Nanobody mutations against the hydroxylase Sde_2812

The target is the Fe2OG dioxygenase domain of the PKHD-type hydroxylase Sde_2812 from Saccharophagus degradans.

Target sequence: KIFPPLFNCYQGGRSFGVHVDNAIRQVPGTPVKVRTDISMTLFLSEPDEYEGGELVIEDTYGSQSVKLAAGDMVLYPATSLHSVTPVTKGRRLASFFWLQS

Starting nanobody, numbered sequentially along the chain: EVQLVESGGGLVQAGDSLRLSCTASGRLSSMYTMAWFRQAPGKEREFVSVIRIGIGSTDYADSVRGRFSISADSAKNTVYLQMNSLKPEDTAVYYCAVINLILISRRYRPSDFNHWGQGTQVTVSS

Folding the sequences together gives this model.
């Protein structure tokens, strides 16, 4: 099951600090809540269209930094700590969604 | 820290088969992506094949599709590249690479991966 996607645009030095996504999310516009097991990011900007803006995922296996081509996806456990480094030039567009496994 | 060791390279004749192994040491998550790249003399590293552990999917560069097969033995933390019907143009240093995430891409680049092996030479004589 896939939750409705969210879209985000980072620019002008914007970043997102280290965090863990909610383990239970409400389906927008309904009272329904479901458990999320997998986080997904779909990259919508090409890596050469912006500076910075790496998705950093931290877990017991270390830190992984991801900056993929537009149209590419990364999947990781929803319980992982993650952040987006500052976007110091250009614009970083991405879509976020979650899966129940 | 993940460390990768490739093995199985060598000198073979055109038409022969060869199986490469890549053994990971260190901690891998239940969801990771392992890929083979190769670099021929004077060329850039190019994608060969990928396996996505956790979702069980694979993919191949068009130049090797139908001839090469990627598989895994999770008990040994080892990924294999079975290379059949080898051609002289397959001559290269073969590298394995890993990232502790699932990556789904139409075009894998070396920069998409965080850990690399030292490489193993494959030479195919005509």
């Amino acid at each position: 099951k896939i939750f409705p996607p969210l879209f985000n645009c980072y620019q002008g030095g914007r970043s997102f600090g280290v965090h863990v996504d909610n383990a239970i999310r409400q389906v927008p516009g309904t009272p329904v809540k479901v458990r999320t097991d997998i986080s997904m990011t779909l990259f919508l900007s090409e890596p050469d269209e912006y500076e910075g803006g790496e998705l950093v995922i931290e877990d017991t296996y270390g830190s992984q930094s991801v900056k993929l081509a537009a149209g590419d996806m990364v999947l990781y456990p929803a319980t992982s700590l993650h952040s987006v480094t500052p976007v110091t030039k250009g614009r970083r567009l991405a879509s976020f969604f979650w899966l129940q496994s | 820290e993940v460390q990768l060791v490739e093995s199985g390279g060598g000198l073979v004749q055109a038409g022969d088969s060869l199986r490469l192994s890549c053994t990971a040491s260190g901690r891998l998550s239940s969801m990771y992506t392992m890929a083979w790249f190769r670099q021929a003399p004077g060329k850039e590293r190019e994608f060969v094949s990928v396996i996505r552990i956790g979702i069980g999917s694979t993919d191949y560069a068009d130049s090797v599709r139908g001839r090469f097969s990627i598989s895994a033995d999770s008990a040994k933390n080892t990924v294999y590249l079975q290379m059949n019907s080898l051609k002289p143009e397959d001559t290269a240093v073969y590298y394995c690479a890993v990232i502790n995430l699932i990556l789904i891409s139409r075009r894998y680049r070396p920069s998409d991966f965080n850990h690399w092996g030292q490489g193993t030479q494959v030479t195919v004589s005509s």

Every structure and binding verdict here comes from computer prediction, not measurement.

1. Problem: In the nanobody's CDR3 loop, Ile104 pairs backbones with target Met73 and touches Leu75, while Ser105 and Asn114 hydrogen-bond to target Asp72 and Gln64. Would changing isoleucine 104 to phenylalanine, serine 105 to tyrosine and asparagine 114 to tyrosine help or hurt predicted binding? Solution: Hurt, badly. The variant cannot be placed reliably on the target. Three new rings may crowd the interface, but none can be blamed individually.

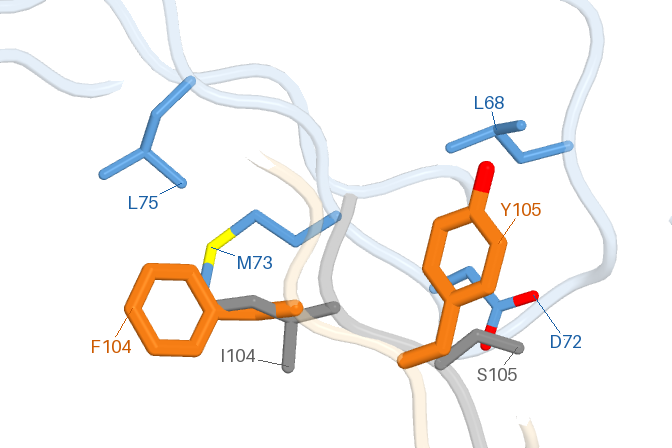
Isoleucine 104 to phenylalanine and serine 105 to tyrosine near target Asp72, Met73 and Leu75, with old side chains gray, new ones orange and target residues blue. In every panel, a dashed line is a polar contact in that particular model; a bond that most other predictions lack is treated as absent in the text.

2. Problem: Arg27 in CDR1 touches target Tyr61, Leu101 touches target Ile57, Gln64, Val74 and Tyr76, and Ile102 pairs backbones with target Leu75. Do arginine 27 to leucine, leucine 101 to methionine and isoleucine 102 to phenylalanine weaken or strengthen the modelled grip? Solution: They weaken it. Phe102 keeps the pairing, but Leu27 only grazes Tyr61, Met101 trades Tyr76 for target Val66, and the nanobody's Asn114 loses its hydrogen bond. Bulkier residues may shift the loop.

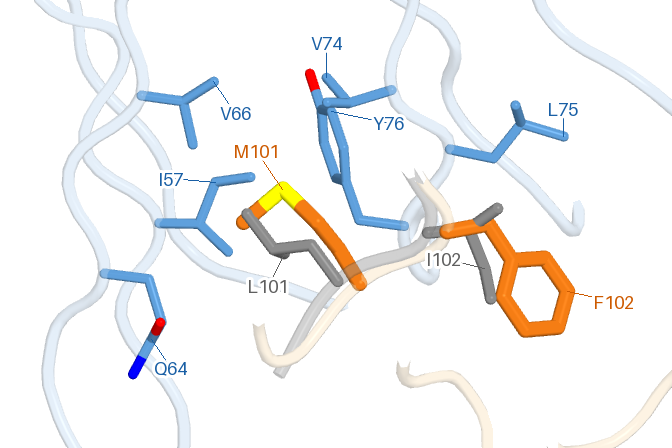
Leucine 101 to methionine and isoleucine 102 to phenylalanine, with target Ile57, Val74 and Leu75.

3. Problem: Met31 in CDR1 rests on target Leu75 and Pro77, Leu101 on the largely hydrophobic patch around target Val74, and Asn114 bonds to target Gln64. What is the predicted effect of methionine 31 to proline, leucine 101 to asparagine and asparagine 114 to glycine? Solution: Negative. Pro31 keeps only Pro77, and Gly114 makes no lasting contact. Asn101 bonds to Gln64 but leaves Ile57 and Val74, probably a poor exchange for nonpolar packing.

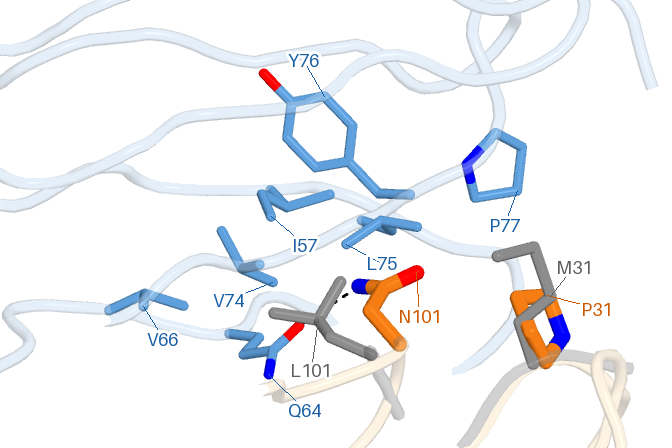
Leucine 101 to asparagine and methionine 31 to proline, with target Gln64, Val74 and Pro77.

4. Problem: Ile102 pairs with and leans on target Leu75, and Asp112 touches target Leu68. Would isoleucine 102 to valine and aspartate 112 to histidine help or hurt the predicted interaction? Solution: Help, and this variant becomes the current lead. Both positions keep their partners while some neighbouring packing disappears, so contacts do not explain the gain. Valine suits an extended strand, and removing a charge beside leucine may also contribute.

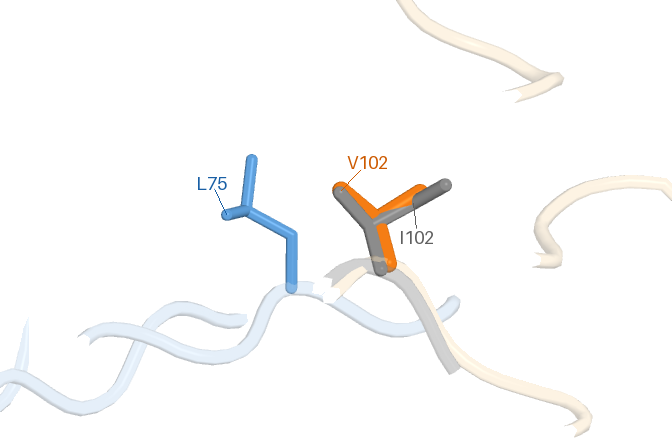
Isoleucine 102 to valine beside target Leu75.

5. Problem: Ser29 touches target Tyr61, and Ser105 bonds to target Asp72. Do serine 29 to asparagine and serine 105 to threonine weaken or strengthen the computed grip? Solution: Neither, essentially, so the current lead stays. Threonine retains a hydroxyl for Asp72 and adds packing there, perhaps offsetting Asn29 leaving Tyr61 and the nanobody's His112 leaving target Leu68.

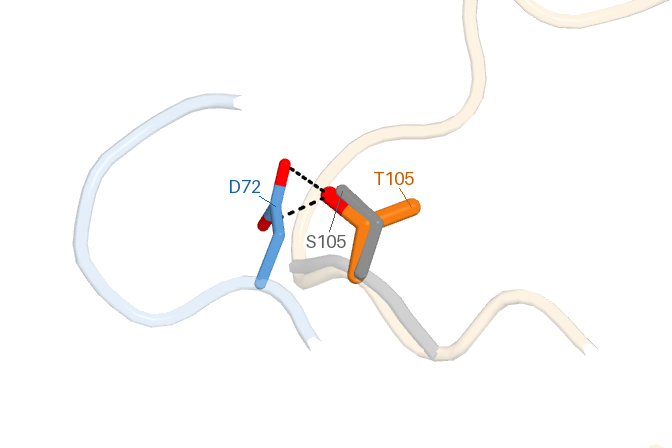
Serine 105 to threonine beside target Asp72.

6. Problem: In the current lead, Met31 touches target Ile38, Leu75, Tyr76 and Pro77, and Leu101 touches target Gln64 and Val74. How do methionine 31 to isoleucine and leucine 101 to valine affect predicted binding? Solution: Positively, and both are carried forward. Ile31 gives up Ile38, but Val101 adds target Ile57 and Tyr76, and the backbone of the nanobody's Asn100 bonds to Gln64. Compact, branched side chains may seat the loops better.

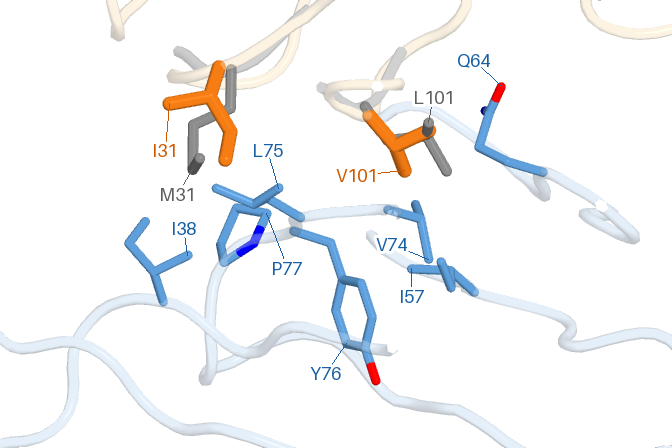
Leucine 101 to valine and methionine 31 to isoleucine, with target Ile57, Val74, Tyr76 and Pro77.

7. Problem: Arg27 lies against target Tyr61, and Ile99 against target Gln64. Would arginine 27 to histidine and isoleucine 99 to tyrosine help or hurt in the model? Solution: Hurt. His27 keeps Tyr61, while Tyr99 moves to target Val66 and bonds to the target's Ser65 backbone. The nanobody's Ser29, Asn100 and Leu103 lose contacts, suggesting that the ring displaces its surroundings.

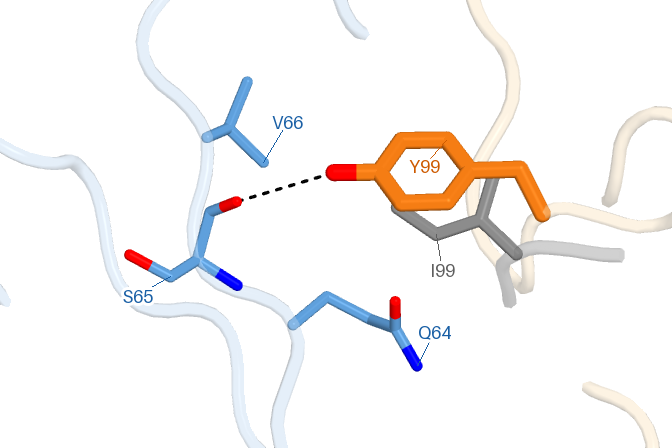
Isoleucine 99 to tyrosine, with target Gln64, Ser65 and Val66.

8. Problem: Leu28 grazes target Tyr61, Ile31 covers target Leu75 through Pro77, and Leu103 touches target Val74. Do leucine 28 to threonine, isoleucine 31 to threonine and leucine 103 to tryptophan weaken or strengthen the predicted grip? Solution: They weaken it greatly. Thr28 remains peripheral, Thr31 merely brushes Pro77, and Trp103 leaves Val74 for target Leu68 and Asp72. Its new hydrogen bond to Asp72 apparently cannot replace the lost hydrophobic packing.

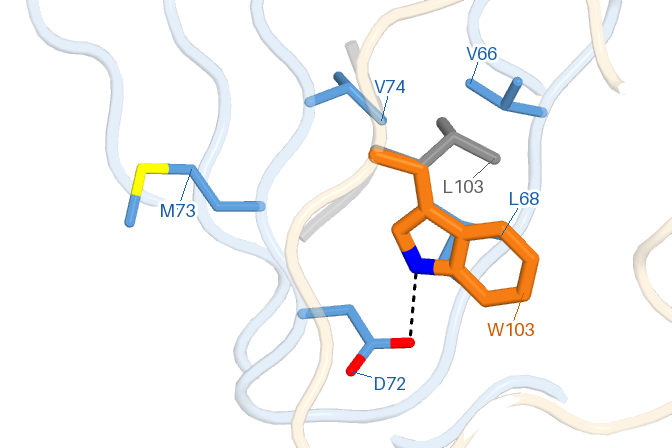
Leucine 103 to tryptophan, with target Leu68, Asp72 and Val74.

9. Problem: Leu103 touches target Val74, and Ser105 bonds to target Asp72. What is the computed effect on binding of leucine 103 to serine and serine 105 to alanine? Solution: Negative. Ser103 hardly reaches the target, and Ala105 touches Asp72 without a hydroxyl to bond with. Either loss could be responsible.

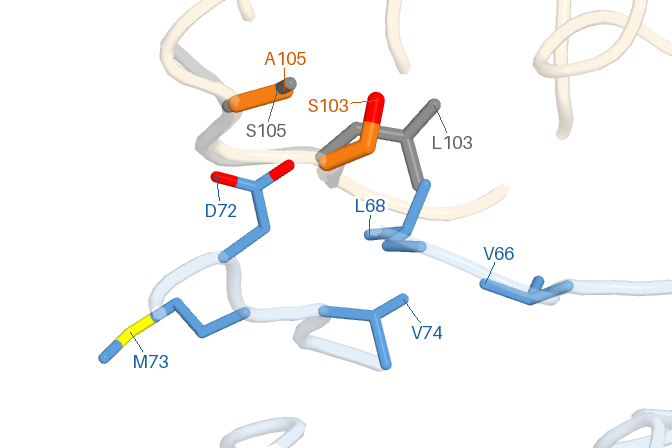
Leucine 103 to serine and serine 105 to alanine, with target Asp72 and Val74.

10. Problem: Ile31 covers target Leu75 through Pro77, and Val101 meets target Ile57, Gln64, Val74 and Tyr76. Would isoleucine 31 to phenylalanine and valine 101 to proline help or hurt predicted binding? Solution: Hurt. Phe31 reaches target Ile38 but drops Leu75, and both positions lose Tyr76. The nanobody's Asn100 also loses its bond to Gln64, possibly because proline constrains the adjoining backbone.

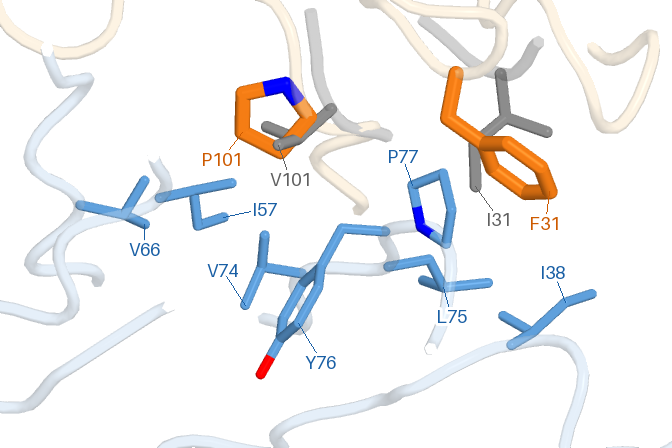
Valine 101 to proline and isoleucine 31 to phenylalanine, with target Ile38, Leu75 and Tyr76.

11. Problem: Val102 pairs with target Leu75, and the Arg106 backbone bonds to target Asp72. Do valine 102 to isoleucine and arginine 106 to valine weaken or strengthen the modelled hold? Solution: They weaken it. Both bonds survive, but the nanobody's Ile31 loses Leu75. The extra carbon at 102 may interfere, or removing a positive charge near Asp72 may matter.

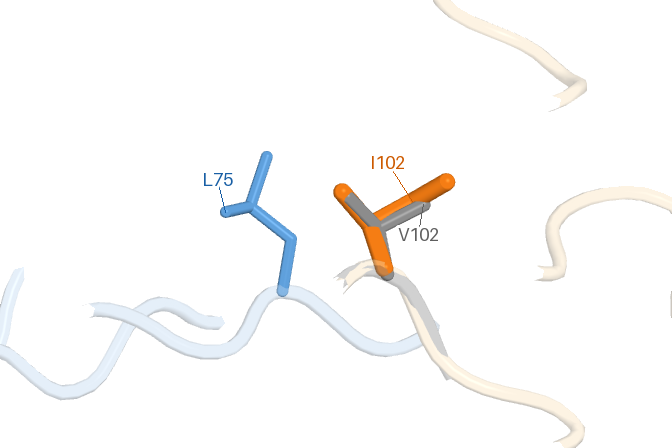
Valine 102 to isoleucine beside target Leu75.

12. Problem: Ser29 touches target Tyr61, and Val102 pairs with target Leu75. How do serine 29 to glycine and valine 102 to serine affect predicted binding? Solution: Negatively. Gly29 loses steady contact. Ser102 keeps the pairing, but the nanobody's Ile31 again leaves Leu75, hinting that the side chain at 102 helps organize this hydrophobic cluster.

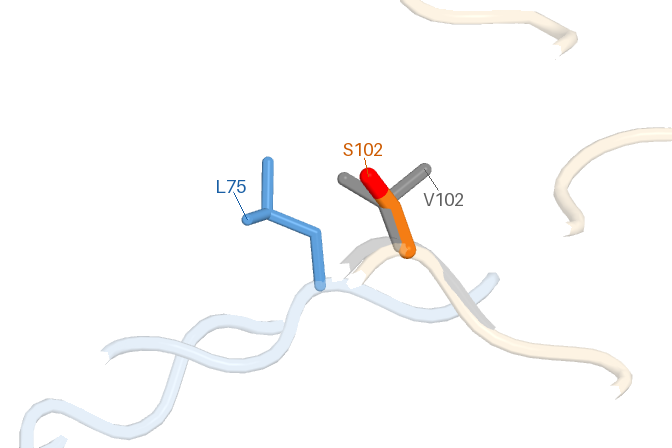
Valine 102 to serine beside target Leu75.

13. Problem: Arg27 touches target Tyr61, and Ser105 bonds to target Asp72. Would arginine 27 to aspartate and serine 105 to leucine help or hurt the computed interaction? Solution: Neither, really, and the current lead stands. Asp27 still touches Tyr61 despite the reversed charge. Leu105 forfeits the hydrogen bond but reaches target Leu68, which may compensate.

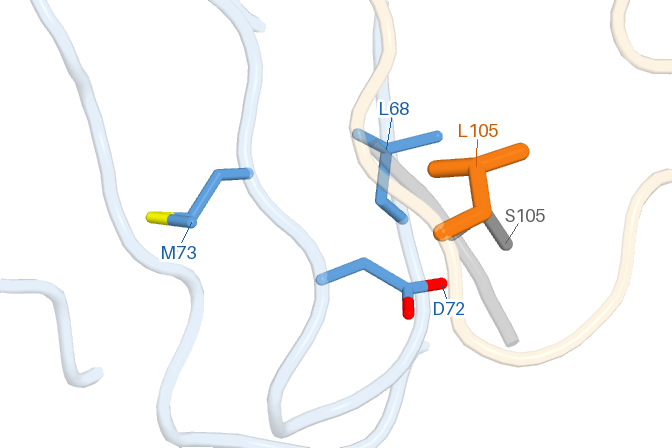
Serine 105 to leucine, with target Leu68 and Asp72.

14. Problem: Ile99 touches target Gln64, and the Arg106 backbone bonds to target Asp72. Do isoleucine 99 to proline and arginine 106 to leucine weaken or strengthen the predicted grip? Solution: They weaken it. Both contacts persist, but the nanobody's Asn100 loses Gln64 and its Ser29 loses target Tyr61. Proline may distort the loop, and the charge at 106 is again missing.

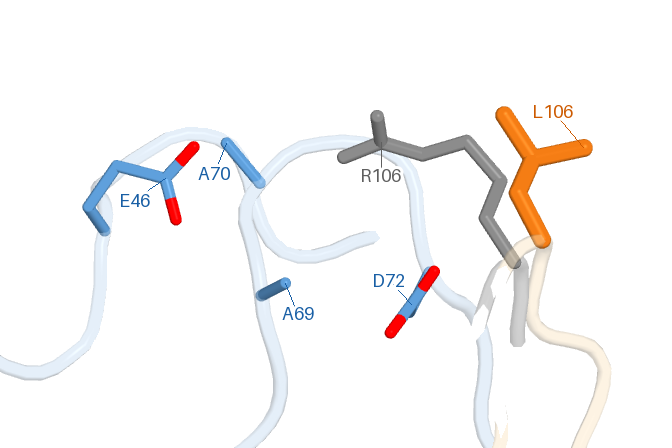
Arginine 106 to leucine, with target Glu46 and Asp72.

15. Problem: Arg27 touches target Tyr61, while Val102 and Arg106 make backbone bonds to target Leu75 and Asp72. What is the predicted effect of arginine 27 to glycine, valine 102 to methionine and arginine 106 to serine? Solution: Negative. Met102 stays paired, but Gly27 and Ser106 barely reach their partners, and the nanobody's Asn114 loses its bond to target Gln64. Several anchors seem to loosen together.

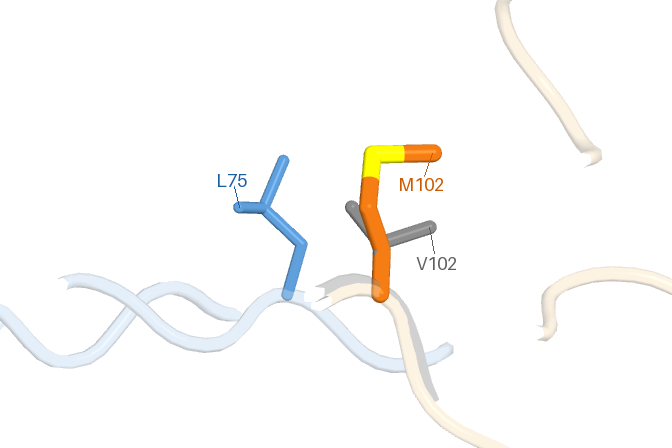
Valine 102 to methionine beside target Leu75.

16. Problem: Ile99 touches target Gln64, Ile104 covers target Met73 and Leu75, and Asn114 bonds to target Ser63 and Gln64. Would isoleucine 99 to leucine, isoleucine 104 to valine and asparagine 114 to isoleucine help or hurt in the model? Solution: Neither, so the current lead remains. Leu99 keeps Gln64, Val104 stays paired with Met73 but loses Leu75, and Ile114 makes no hydrogen bonds. A new backbone bond between nanobody Asn100 and target Tyr61 may offset these losses.

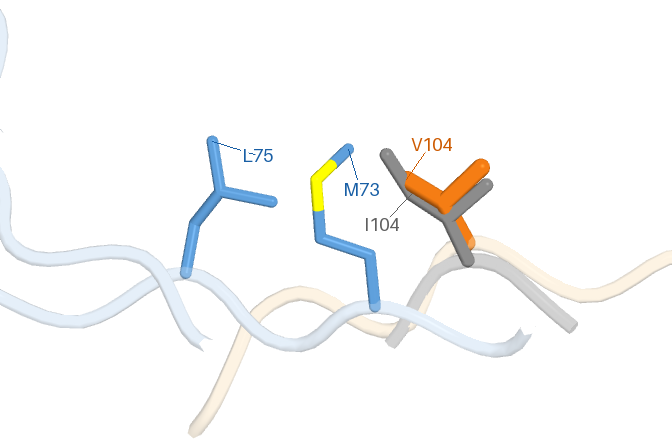
Isoleucine 104 to valine, with target Met73 and Leu75.

17. Problem: Tyr32 has no lasting target contact, Ile104 covers target Met73 and Leu75, and Asn114 bonds to target Ser63 and Gln64. Do tyrosine 32 to phenylalanine, isoleucine 104 to tyrosine and asparagine 114 to aspartate weaken or strengthen the predicted grip? Solution: They strengthen it, giving a new lead. Phe32 stays off the target, Tyr104 keeps both partners, and Asp114 keeps Gln64. The ring may cover the hydrophobic surface better, but the contacts show no clear cause.

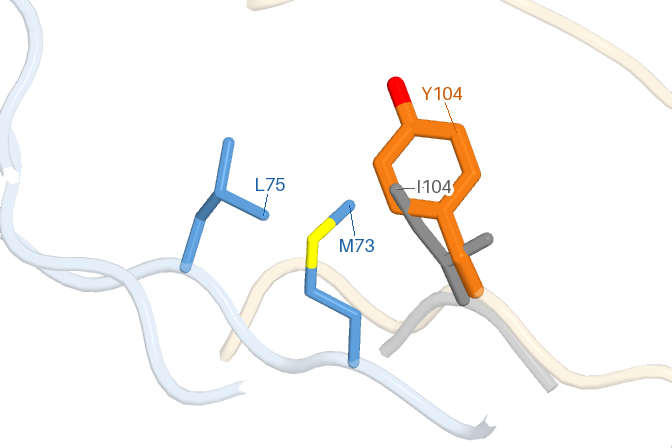
Isoleucine 104 to tyrosine, with target Met73 and Leu75.

18. Problem: Ser29 touches target Tyr61, Val102 pairs with target Leu75, and Asp114 bonds to target Gln64. How do serine 29 to arginine, valine 102 to proline and aspartate 114 to threonine affect computed binding? Solution: Very negatively, with no trustworthy complex emerging. Proline lacks the backbone NH used in strand pairing, making it a likely, though unproven, culprit.

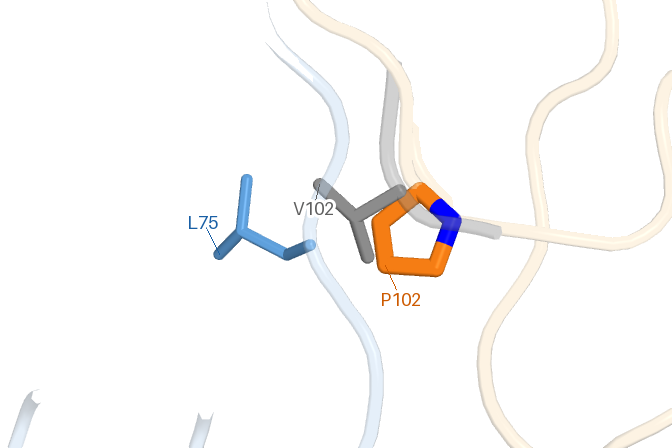
Valine 102 to proline beside target Leu75.

The best design is variant 17, predicted to bind far better than the start, with a confidently modelled interface. It combines the mutations from variants 4, 6 and 17.

Final sequence: EVQLVESGGGLVQAGDSLRLSCTASGRLSSIFTMAWFRQAPGKEREFVSVIRIGIGSTDYADSVRGRFSISADSAKNTVYLQMNSLKPEDTAVYYCAVINVVLYSRRYRPSHFDHWGQGTQVTVSS

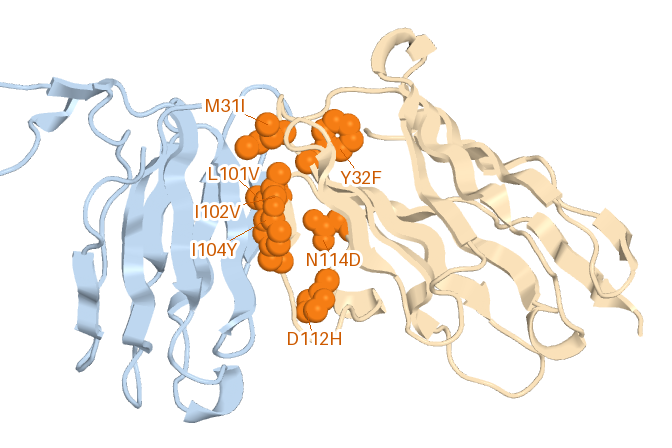
The final complex, with target pale blue, nanobody pale orange and mutated side chains as orange spheres.

The predictions favor a CDR3 that runs alongside the target's Asp72 to Leu75 stretch, bonding through the backbone at nanobody positions 102, 104 and 106. They favor compact hydrophobic residues at the centre: Val101 on target Val74, Val102 on target Leu75, and Ile31 over target Ile38 and Leu75 through Pro77. Position 104 accommodates tyrosine against target Met73 and Leu75.

Around this core, nanobody Ile99, Asn100 and Asp114 meet target Gln64, Ser105 bonds to target Asp72, and Arg27 and Ser29 rest on target Tyr61. Positions 27, 105 and 114 tolerate some variety.

The predictions disfavor variants with proline at 31, 99, 101 or 102, small polar replacements at 31 or 101 through 103, large rings at 31, 99, 102 or 103, or loss of Arg106. Because mutations always come in groups, these preferences are inferences from combinations.